# Side-chain swaps in a nanobody designed against an EthD domain protein

The target is an EthD domain-containing protein from the fungus *Cylindrobasidium torrendii* FP15055 ss-10. Its binding site is a largely helical surface formed by two separate stretches of the chain, and the binder is a 117-residue nanobody (VHH).

Target sequence: MPDSSTLPTDTTWPVPPKSSRARLLLFVRRKPGLSKEEFREYYYKHHVPSMLAIMPEPKYLKFHLMEINDEINALLESRGAETLKGYDNVMLVEAASWEDLFKIRNDEAFYKARMEDEARFIDVPSVPLPLISIPFLDD

Starting nanobody: QLQLVESGGGLVQAGGSMRLSCAASGFTDIIGMGWHRQAPGKQRELVAKIADEYAVYDDSVKGRFTISRDNTKNTVYLQMNSLKVEDTAVYYCAALVIESRRVNLYWGQGTQVTVSS

The two are predicted to dock like this:
């Protein structure tokens, strides 16, 4: 087994440049007192459409809203894996650049409406994780 | 047939008030409605938009204009107070719709608002 202090260094493989696309994960907890069904109903059918209607230039963002898979987490844990705990959903937000992403998300009217509406169904604050992609395949 | 029908425009003196209405028909999935305006020789610009209880205003109209909606009839209103000559424009109703996982914008034919000094 290679020692981490002596890892092989072979530079013949081309490493693609870091992507300039902005990718932000947002980890979301359900507000205490809501069932999962109540949370999903509000999130998917009310919050997302309303925020899409309010945000400036929604065509410049791409969204992927994902549920934490409790069944697969349980399977992984039964095999000794550690899994992410304490969240109900993850949202991936993408834009062509961080400038584009922040310009939309930091718009004063959109930011205010989003924060007000999130407090209705989310155990605030959501946890952001900004990412840099290294796109070995399609970006 | 999808339609947005504006009404309520016309001539008003500076400092006056006017109320615009827009009724949407034939739509099944409107997520928001709003008003844009276009003055001669200028680009169409957002005036106000509303989704559920949330409203957004252009800075030039904040405190003077109020957008509201009647969800039972897919109707949106724009109350315009303290009108200025600079508010003279054709006002267009807009509906935001989710179609095929995209946000699309539909327009009415517009109504003229003219503010005279």
């Amino acid at each position: 087994m290679p020692d981490s202090s002596t890892l092989p260094t072979d530079t013949t493989w081309p490493v693609p440049p870091k992507s300039s696309r902005a990718r932000l994960l947002l980890f979301v907890r359900r507000k205490p007192g809501l069932s999962k069904e109540e949370f999903r109903e509000y999130y998917y059918k009310h919050h997302v459409p309303s925020m899409l209607a309010i945000m400036p230039e929604p065509k410049y963002l791409k969204f992927h809203l994902m549920e934490i898979n409790d069944e697969i987490n349980a399977l992984l844990e039964s095999r000794g894996a550690e899994t992410l705990k304490g969240y109900d959903n993850v949202m991936l937000v993408e834009a062509a650049s961080w400038e584009d992403l922040f310009k939309i998300r930091n718009d004063e009217a959109f930011y205010k409406a989003r924060m007000e509406d999130e407090a209705r169904f989310i155990d605030v604050p959501s946890v952001p994780l900004p990412l840099i992609s290294i796109p070995f395949l399609d970006d | 047939q999808l339609q947005l029908v504006e009404s309520g425009g016309g001539l008003v003196q500076a400092g006056g008030s006017m109320r615009l209405s827009c009724a949407a028909s034939g739509f099944t999935d409107i997520i928001g409605m709003g008003w844009h305006r276009q003055a001669p020789g200028k680009q169409r610009e957002l005036v106000a938009k509303i989704a559920d209880e949330y409203a957004v205003y252009d800075d030039s109209v904040k405190g003077r204009f109020t957008i509201s909606r009647d969800n039972t009839k897919n109707t949106v209103y724009l109350q315009m107070n303290s009108l200025k000559v600079e508010d003279t424009a054709v006002y267009y109703c807009a509906a935001l719709v989710i179609e095929s996982r995209r946000v699309n914008l539909y327009w009415g034919q517009g109504t003229q608002v003219t503010v005279s000094s």

All structures and binding outcomes here are computed predictions, with no experimental measurements behind them. Residues are numbered sequentially along each chain, without an antibody numbering scheme.

In the starting model, the target stretch from Pro49 to Met55 meets all three of the nanobody's binding loops, CDR1, CDR2 and CDR3. The second stretch, from Ala109 to Arg120, meets CDR2. Each variant makes one swap in the parent sequence, meaning the best design so far, and is ranked against it.

## Isoleucine in place of Leu96

The substitution of isoleucine for Leu96 is predicted to enhance affinity for the target greatly. Both side chains rest against target Ala53 from this CDR3 position, while elsewhere binder Ala51 loses its contact with target Ile54. Isoleucine branches closer to the backbone and may steady the loop, but the contacts alone do not explain so large a gain. The swap is carried forward in the parent sequence.

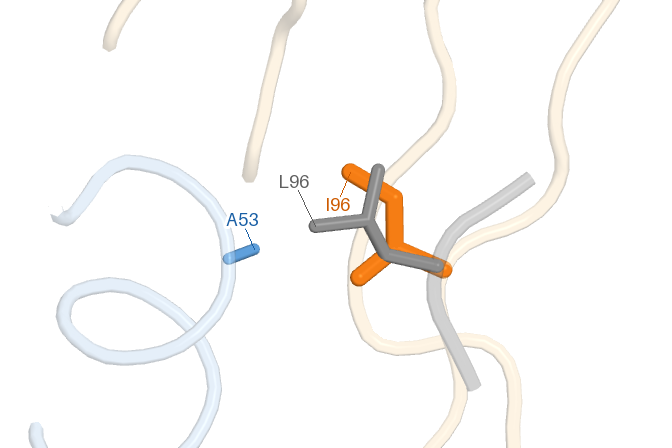
Isoleucine (orange) in place of binder Leu96 (gray), with target Ala53 in blue. Only one of the repeated predictions is pictured each time, with dashes for its possible hydrogen bonds; the discussion ignores those that don't recur across predictions.

## Arginine in place of Lys49

In terms of predicted binding, arginine in place of Lys49 is a long step backward from the parent sequence. This CDR2 lysine donates hydrogen bonds to the backbone of target Ala53 and Met55 and lies against Ala53 and Ile54. With arginine, the nanobody cannot be placed reliably on the target. The positive charge is retained, which suggests that the site depends on lysine's particular reach and compact amino group.

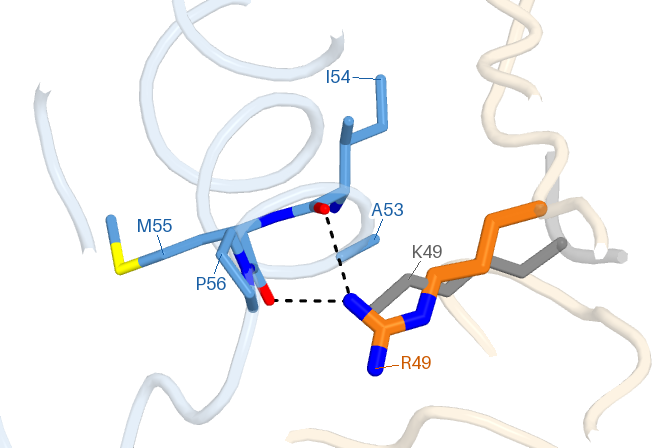
Arginine in place of binder Lys49, with target Ala53, Ile54, Met55 and Pro56.

## Alanine in place of Val103

Against the parent sequence, the variant with alanine in place of Val103 loses heavily on computed affinity. Val103, in CDR3, touches a nonpolar patch formed by target Leu52 and Pro58. The variant yields no dependable model of the complex, plausibly because a lone methyl group is too short to span that patch.

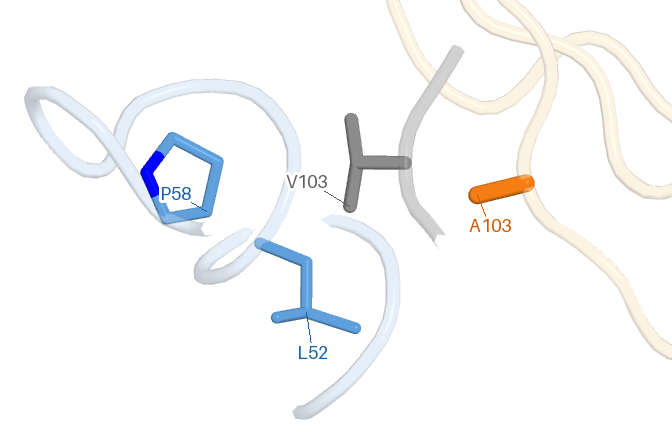
Alanine in place of binder Val103, overlaid on the parent's pose beside target Leu52 and Pro58.

## Tryptophan in place of Gly32

If the binder carries tryptophan in place of Gly32, it is expected to bind the target much less strongly. This CDR1 glycine only grazes target Ala53, and the variant has no well-defined binding position. Light contact need not mean spare room: the bulky indole ring probably crowds either the target helix or the nanobody's own loops.

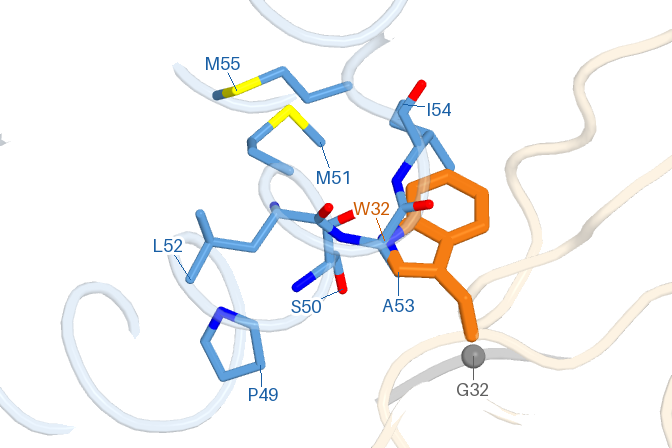
Tryptophan in place of binder Gly32, overlaid on the parent's pose beside target Pro49 through Met55.

## Tyrosine in place of Ile31

Putting tyrosine in place of Ile31 sharply reduces predicted affinity for the target. From CDR1, Ile31 nestles against target Pro49, Leu52 and Ala53, a nonpolar face of the helix. With tyrosine, the arrangement of the complex becomes uncertain. A long, flat ring with a polar tip seems a poor match for a surface that accommodates isoleucine's compact shape.

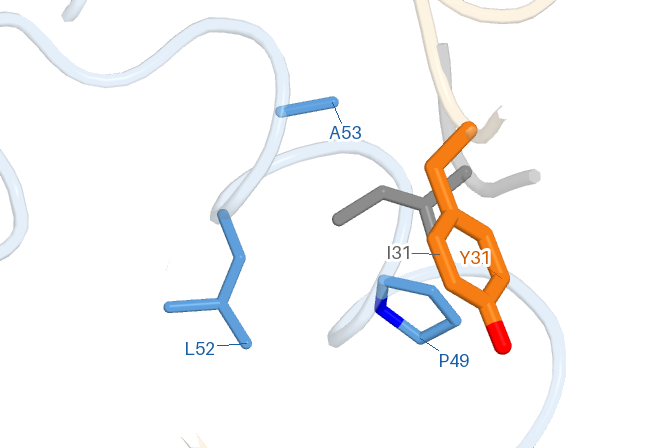
Tyrosine in place of binder Ile31, with target Pro49, Leu52 and Ala53.

## Leucine in place of Ile31

In terms of modelled binding, leucine in place of Ile31 is a major step backward from the parent sequence. Leucine keeps the contact with target Pro49 but gives up Leu52 and Ala53. The old and new side chains are isomers of similar hydrophobicity, so the likely cause is the position of the branch. Together with the tyrosine result, this points to a requirement for shape.

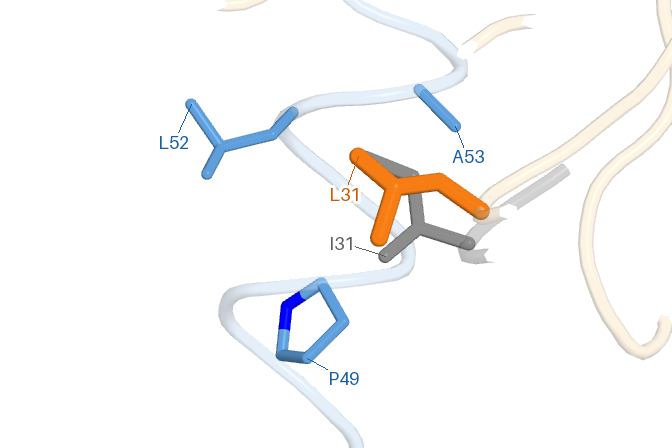
Leucine in place of binder Ile31, with target Pro49, Leu52 and Ala53.

## Threonine in place of Val103

Against the parent sequence, the variant with threonine in place of Val103 loses on predicted affinity. Threonine still meets target Pro58 but no longer engages Leu52. It has nearly the outline of valine, with a hydroxyl replacing one methyl group, and that polar group is presumably less suited to lying against a leucine.

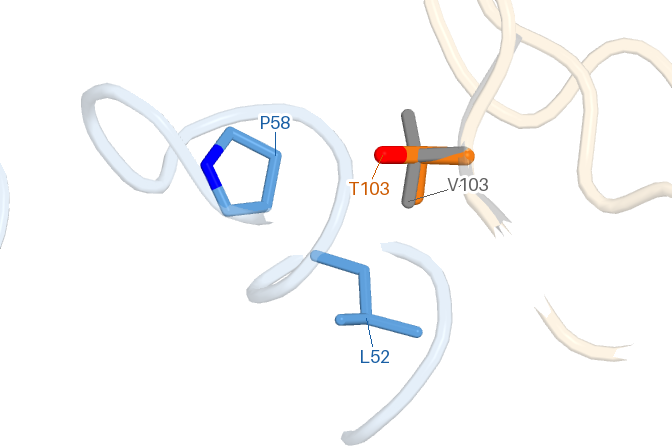
Threonine in place of binder Val103, with target Leu52 and Pro58.

## Aspartate in place of Glu53

With aspartate in place of Glu53, the binder is predicted to hold the target far less strongly. This CDR2 glutamate forms a salt bridge with target Arg120, whereas the variant gives no trustworthy bound structure. Aspartate has the same charge but is one methylene shorter, so its carboxylate may fall short of the arginine.

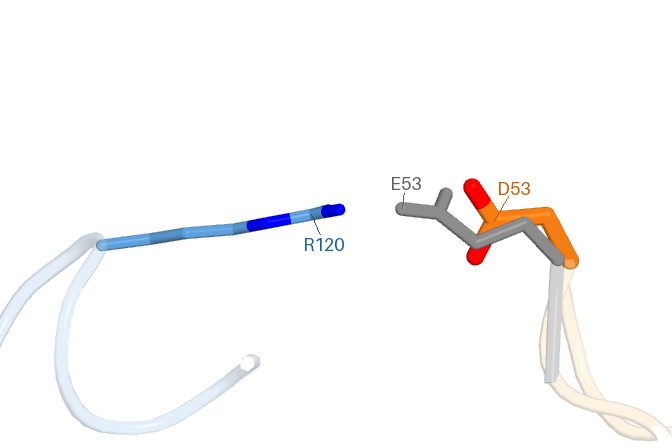
Aspartate in place of binder Glu53, overlaid on the parent's pose beside target Arg120.

## Leucine in place of Ala51

The substitution of leucine for Ala51 is predicted to reduce affinity severely. In the parent sequence, this small CDR2 residue sits directly against target Ser50. The leucine variant settles into no convincing position, and a reasonable inference is that the larger side chain keeps CDR2 from approaching the helix closely.

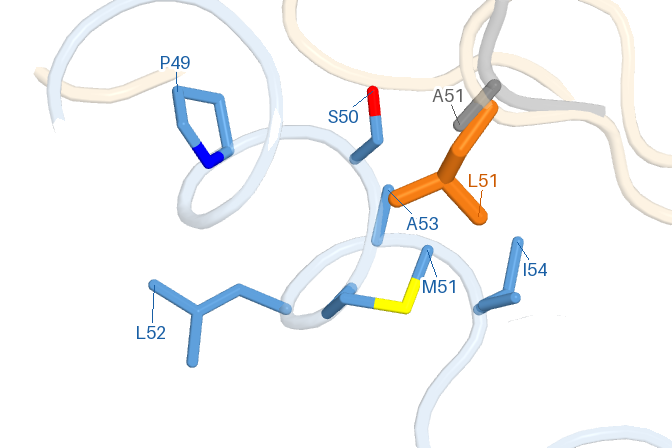
Leucine in place of binder Ala51, overlaid on the parent's pose beside target Pro49 through Ile54.

## Tryptophan in place of Val103

In terms of computed binding, tryptophan in place of Val103 is a large setback relative to the parent sequence. Valine's contacts with target Leu52 and Pro58 give way to a complex too uncertain to interpret. Tryptophan offers ample nonpolar surface, but its rigid double ring is probably too large to fit where valine does.

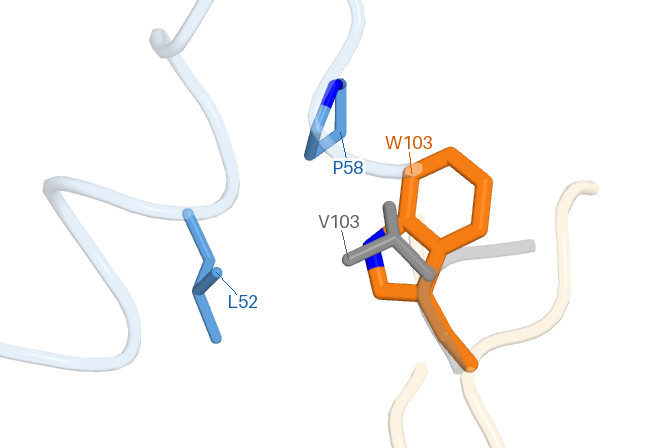
Tryptophan in place of binder Val103, overlaid on the parent's pose beside target Leu52 and Pro58.

## Arginine in place of Tyr54

Against the parent sequence, the variant with arginine in place of Tyr54 loses by a wide margin on predicted affinity. This CDR2 tyrosine bridges both stretches of the site, touching target Met51, Ile54, Ala113 and Asp117 and hydrogen-bonding to Asp117. Arginine could in principle pair with that aspartate, yet no reliable complex emerges. A flexible, charged chain apparently cannot replace the ring among its nonpolar neighbors.

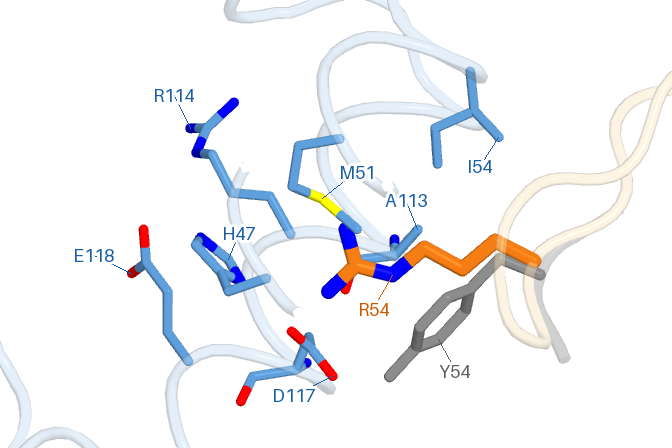
Arginine in place of binder Tyr54, overlaid on the parent's pose among target residues including Met51, Ile54, Ala113 and Asp117.

## Phenylalanine in place of Val103

If the binder carries phenylalanine in place of Val103, it is expected to bind the target less strongly. The ring retains the contact with target Pro58 and loses Leu52, as threonine does. The penalty is milder than with the larger tryptophan, but it suggests that nonpolar character must come with a suitable shape.

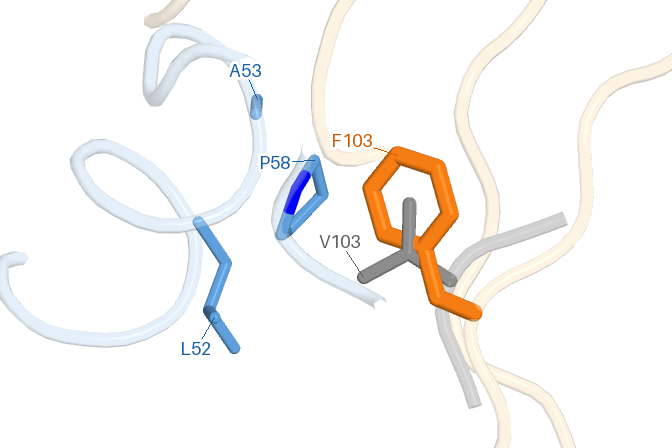
Phenylalanine in place of binder Val103, with target Leu52, Ala53 and Pro58.

## Aspartate in place of Val103

Putting aspartate in place of Val103 greatly reduces computed affinity for the target. Where valine covers target Leu52 and Pro58, the variant leaves the binding geometry unresolved. Burying a carboxylate there would likely mean stripping away its water without giving it a charged or polar partner.

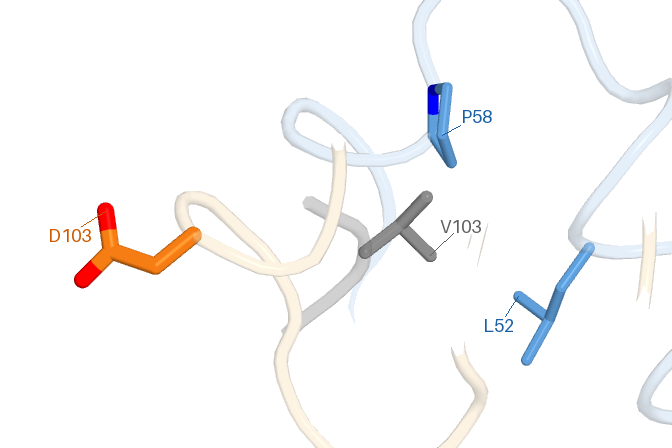
Aspartate in place of binder Val103, overlaid on the parent's pose beside target Leu52 and Pro58.

## Tyrosine in place of Ile98

In terms of predicted binding, tyrosine in place of Ile98 is an improvement over the parent sequence. This CDR3 isoleucine only brushes target Leu52, whereas tyrosine packs against it. Binder Ala51 also regains its contact with target Ile54. The longer aromatic side chain appears to cover nonpolar surface that isoleucine can hardly reach. Tyr98 joins Ile96 in the parent sequence.

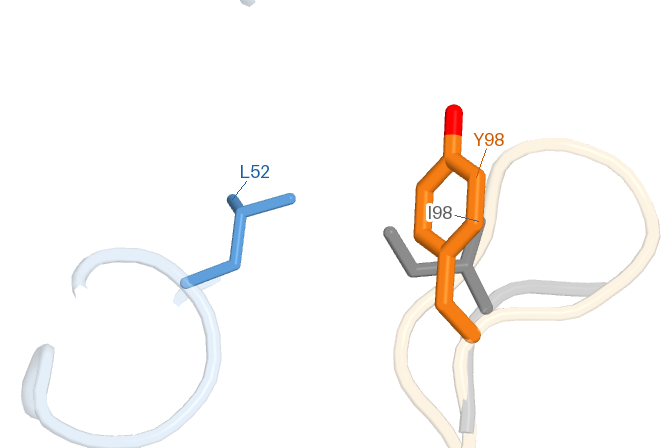
Tyrosine in place of binder Ile98, with target Leu52.

## Tyrosine in place of Asp52

Against the parent sequence, the variant with tyrosine in place of Asp52 wins on predicted affinity. The CDR2 aspartate makes only glancing contact with target Ser50, while tyrosine lies across His46, Pro49 and Ser50.

Its neighbors adjust as well. Binder Glu53 gains a hydrogen bond to target His46, although it also comes near the like charge of target Asp117. Binder Tyr54 picks up a contact with target Ser50 as binder Ala51 loses its own. The broader packing and added hydrogen bond plausibly outweigh the costs, and Tyr52 is carried forward.

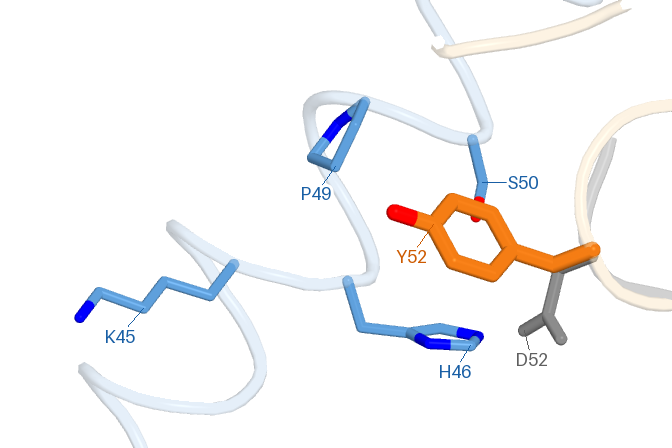
Tyrosine in place of binder Asp52, with target Lys45, His46, Pro49 and Ser50.

## Valine in place of Ile96

With valine in place of Ile96, the binder is expected to bind much less strongly. Isoleucine rests on target Ala53, but the valine variant cannot be positioned with any certainty. Valine shares isoleucine's branch point and leucine shares its size, and both rank far below it. The position therefore seems to need the two features together.

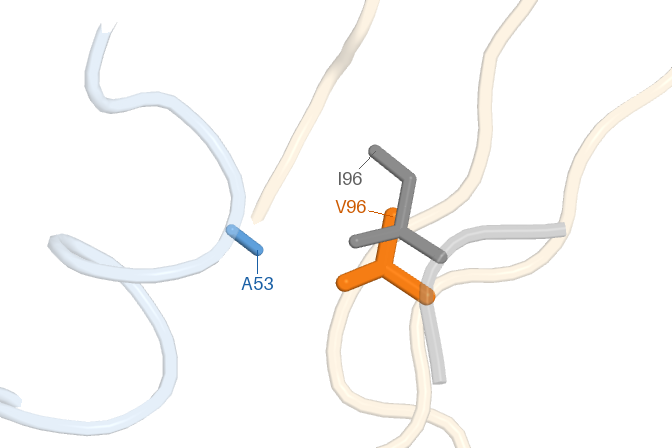
Valine in place of binder Ile96, with target Ala53.

## Arginine in place of Tyr54, alongside Tyr52 and Tyr98

In the parent sequence that now includes Tyr52 and Tyr98, arginine in place of Tyr54 again reduces predicted affinity sharply. Here Tyr54 contacts target Ser50, Met51, Ile54, Ala113, Glu116 and Asp117, with hydrogen bonds to Asp117 and Arg120. The variant once more lacks a credible bound arrangement, suggesting that the added tyrosines cannot make up for this one.

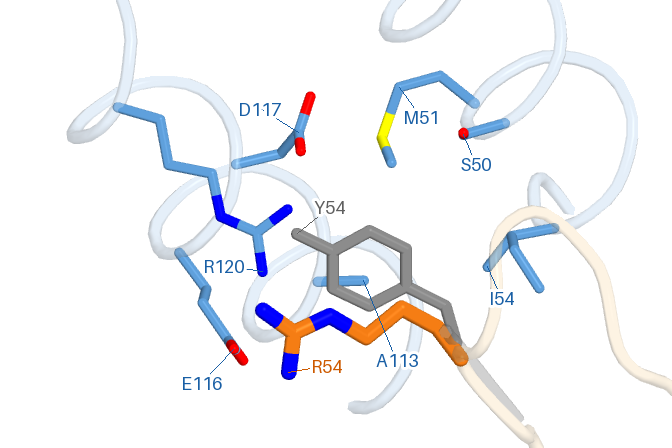
Arginine in place of binder Tyr54, overlaid on the parent's pose among target Ser50, Met51, Ile54, Ala113, Glu116, Asp117 and Arg120.

## Tyrosine in place of Lys49

In terms of modelled binding, tyrosine in place of Lys49 falls far behind the parent sequence. Lysine here hydrogen-bonds to the backbone of target Ala53, Ile54 and Met55 and leans on Ile54. With tyrosine, no clear binding mode is found. A single hydroxyl on a rigid ring probably cannot serve a cluster of backbone carbonyls as lysine's amino group can.

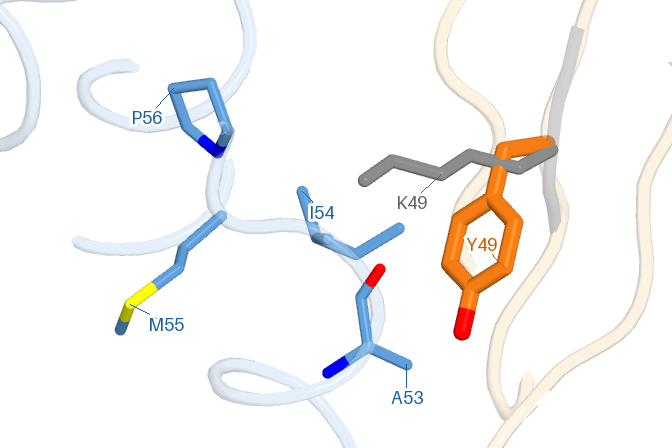
Tyrosine in place of binder Lys49, overlaid on the parent's pose beside target Ala53, Ile54, Met55 and Pro56.

## Ile96, Tyr98 and Tyr52 together

The best design of the series has isoleucine in place of Leu96, tyrosine in place of Ile98 and tyrosine in place of Asp52. It ranks far above the start in predicted binding, and its interface is modelled with confidence.

Final nanobody: QLQLVESGGGLVQAGGSMRLSCAASGFTDIIGMGWHRQAPGKQRELVAKIAYEYAVYDDSVKGRFTISRDNTKNTVYLQMNSLKVEDTAVYYCAAIVYESRRVNLYWGQGTQVTVSS

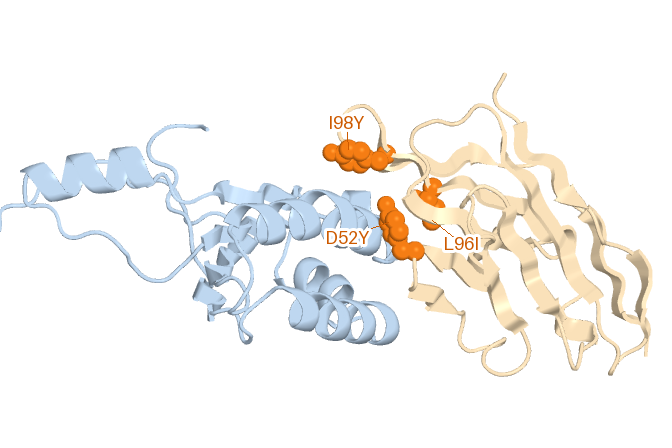
The final complex, with the target in pale blue, the binder in pale orange, and binder Tyr52, Ile96 and Tyr98 as orange spheres.

## What this target wants from a binder

The predictions favor closely fitted hydrophobic side chains over target Pro49, Leu52, Ala53 and Pro58. In the binder, that means isoleucine at positions 31 and 96 and valine at 103, all branched next to the backbone. Tyrosine is favored at binder positions 52 and 98, where it turns marginal contact into packing.

In CDR2, the models favor keeping Lys49 for the target backbone, Glu53 for its reach to target Arg120, and Tyr54 for bridging the two stretches of the site. Binder Val56 also contacts target Ile54 and Ala109, but no variant tests it.

The predictions argue against bulk at binder Gly32 and Ala51, arginine at 54, and smaller, polar, charged or aromatic residues at 103. They also discourage treating similar residues as interchangeable, since arginine for Lys49, aspartate for Glu53, leucine for Ile31 and valine for Ile96 each carry a large computed penalty. At these positions, the favored side chain appears to match the target in length and shape as well as in chemistry.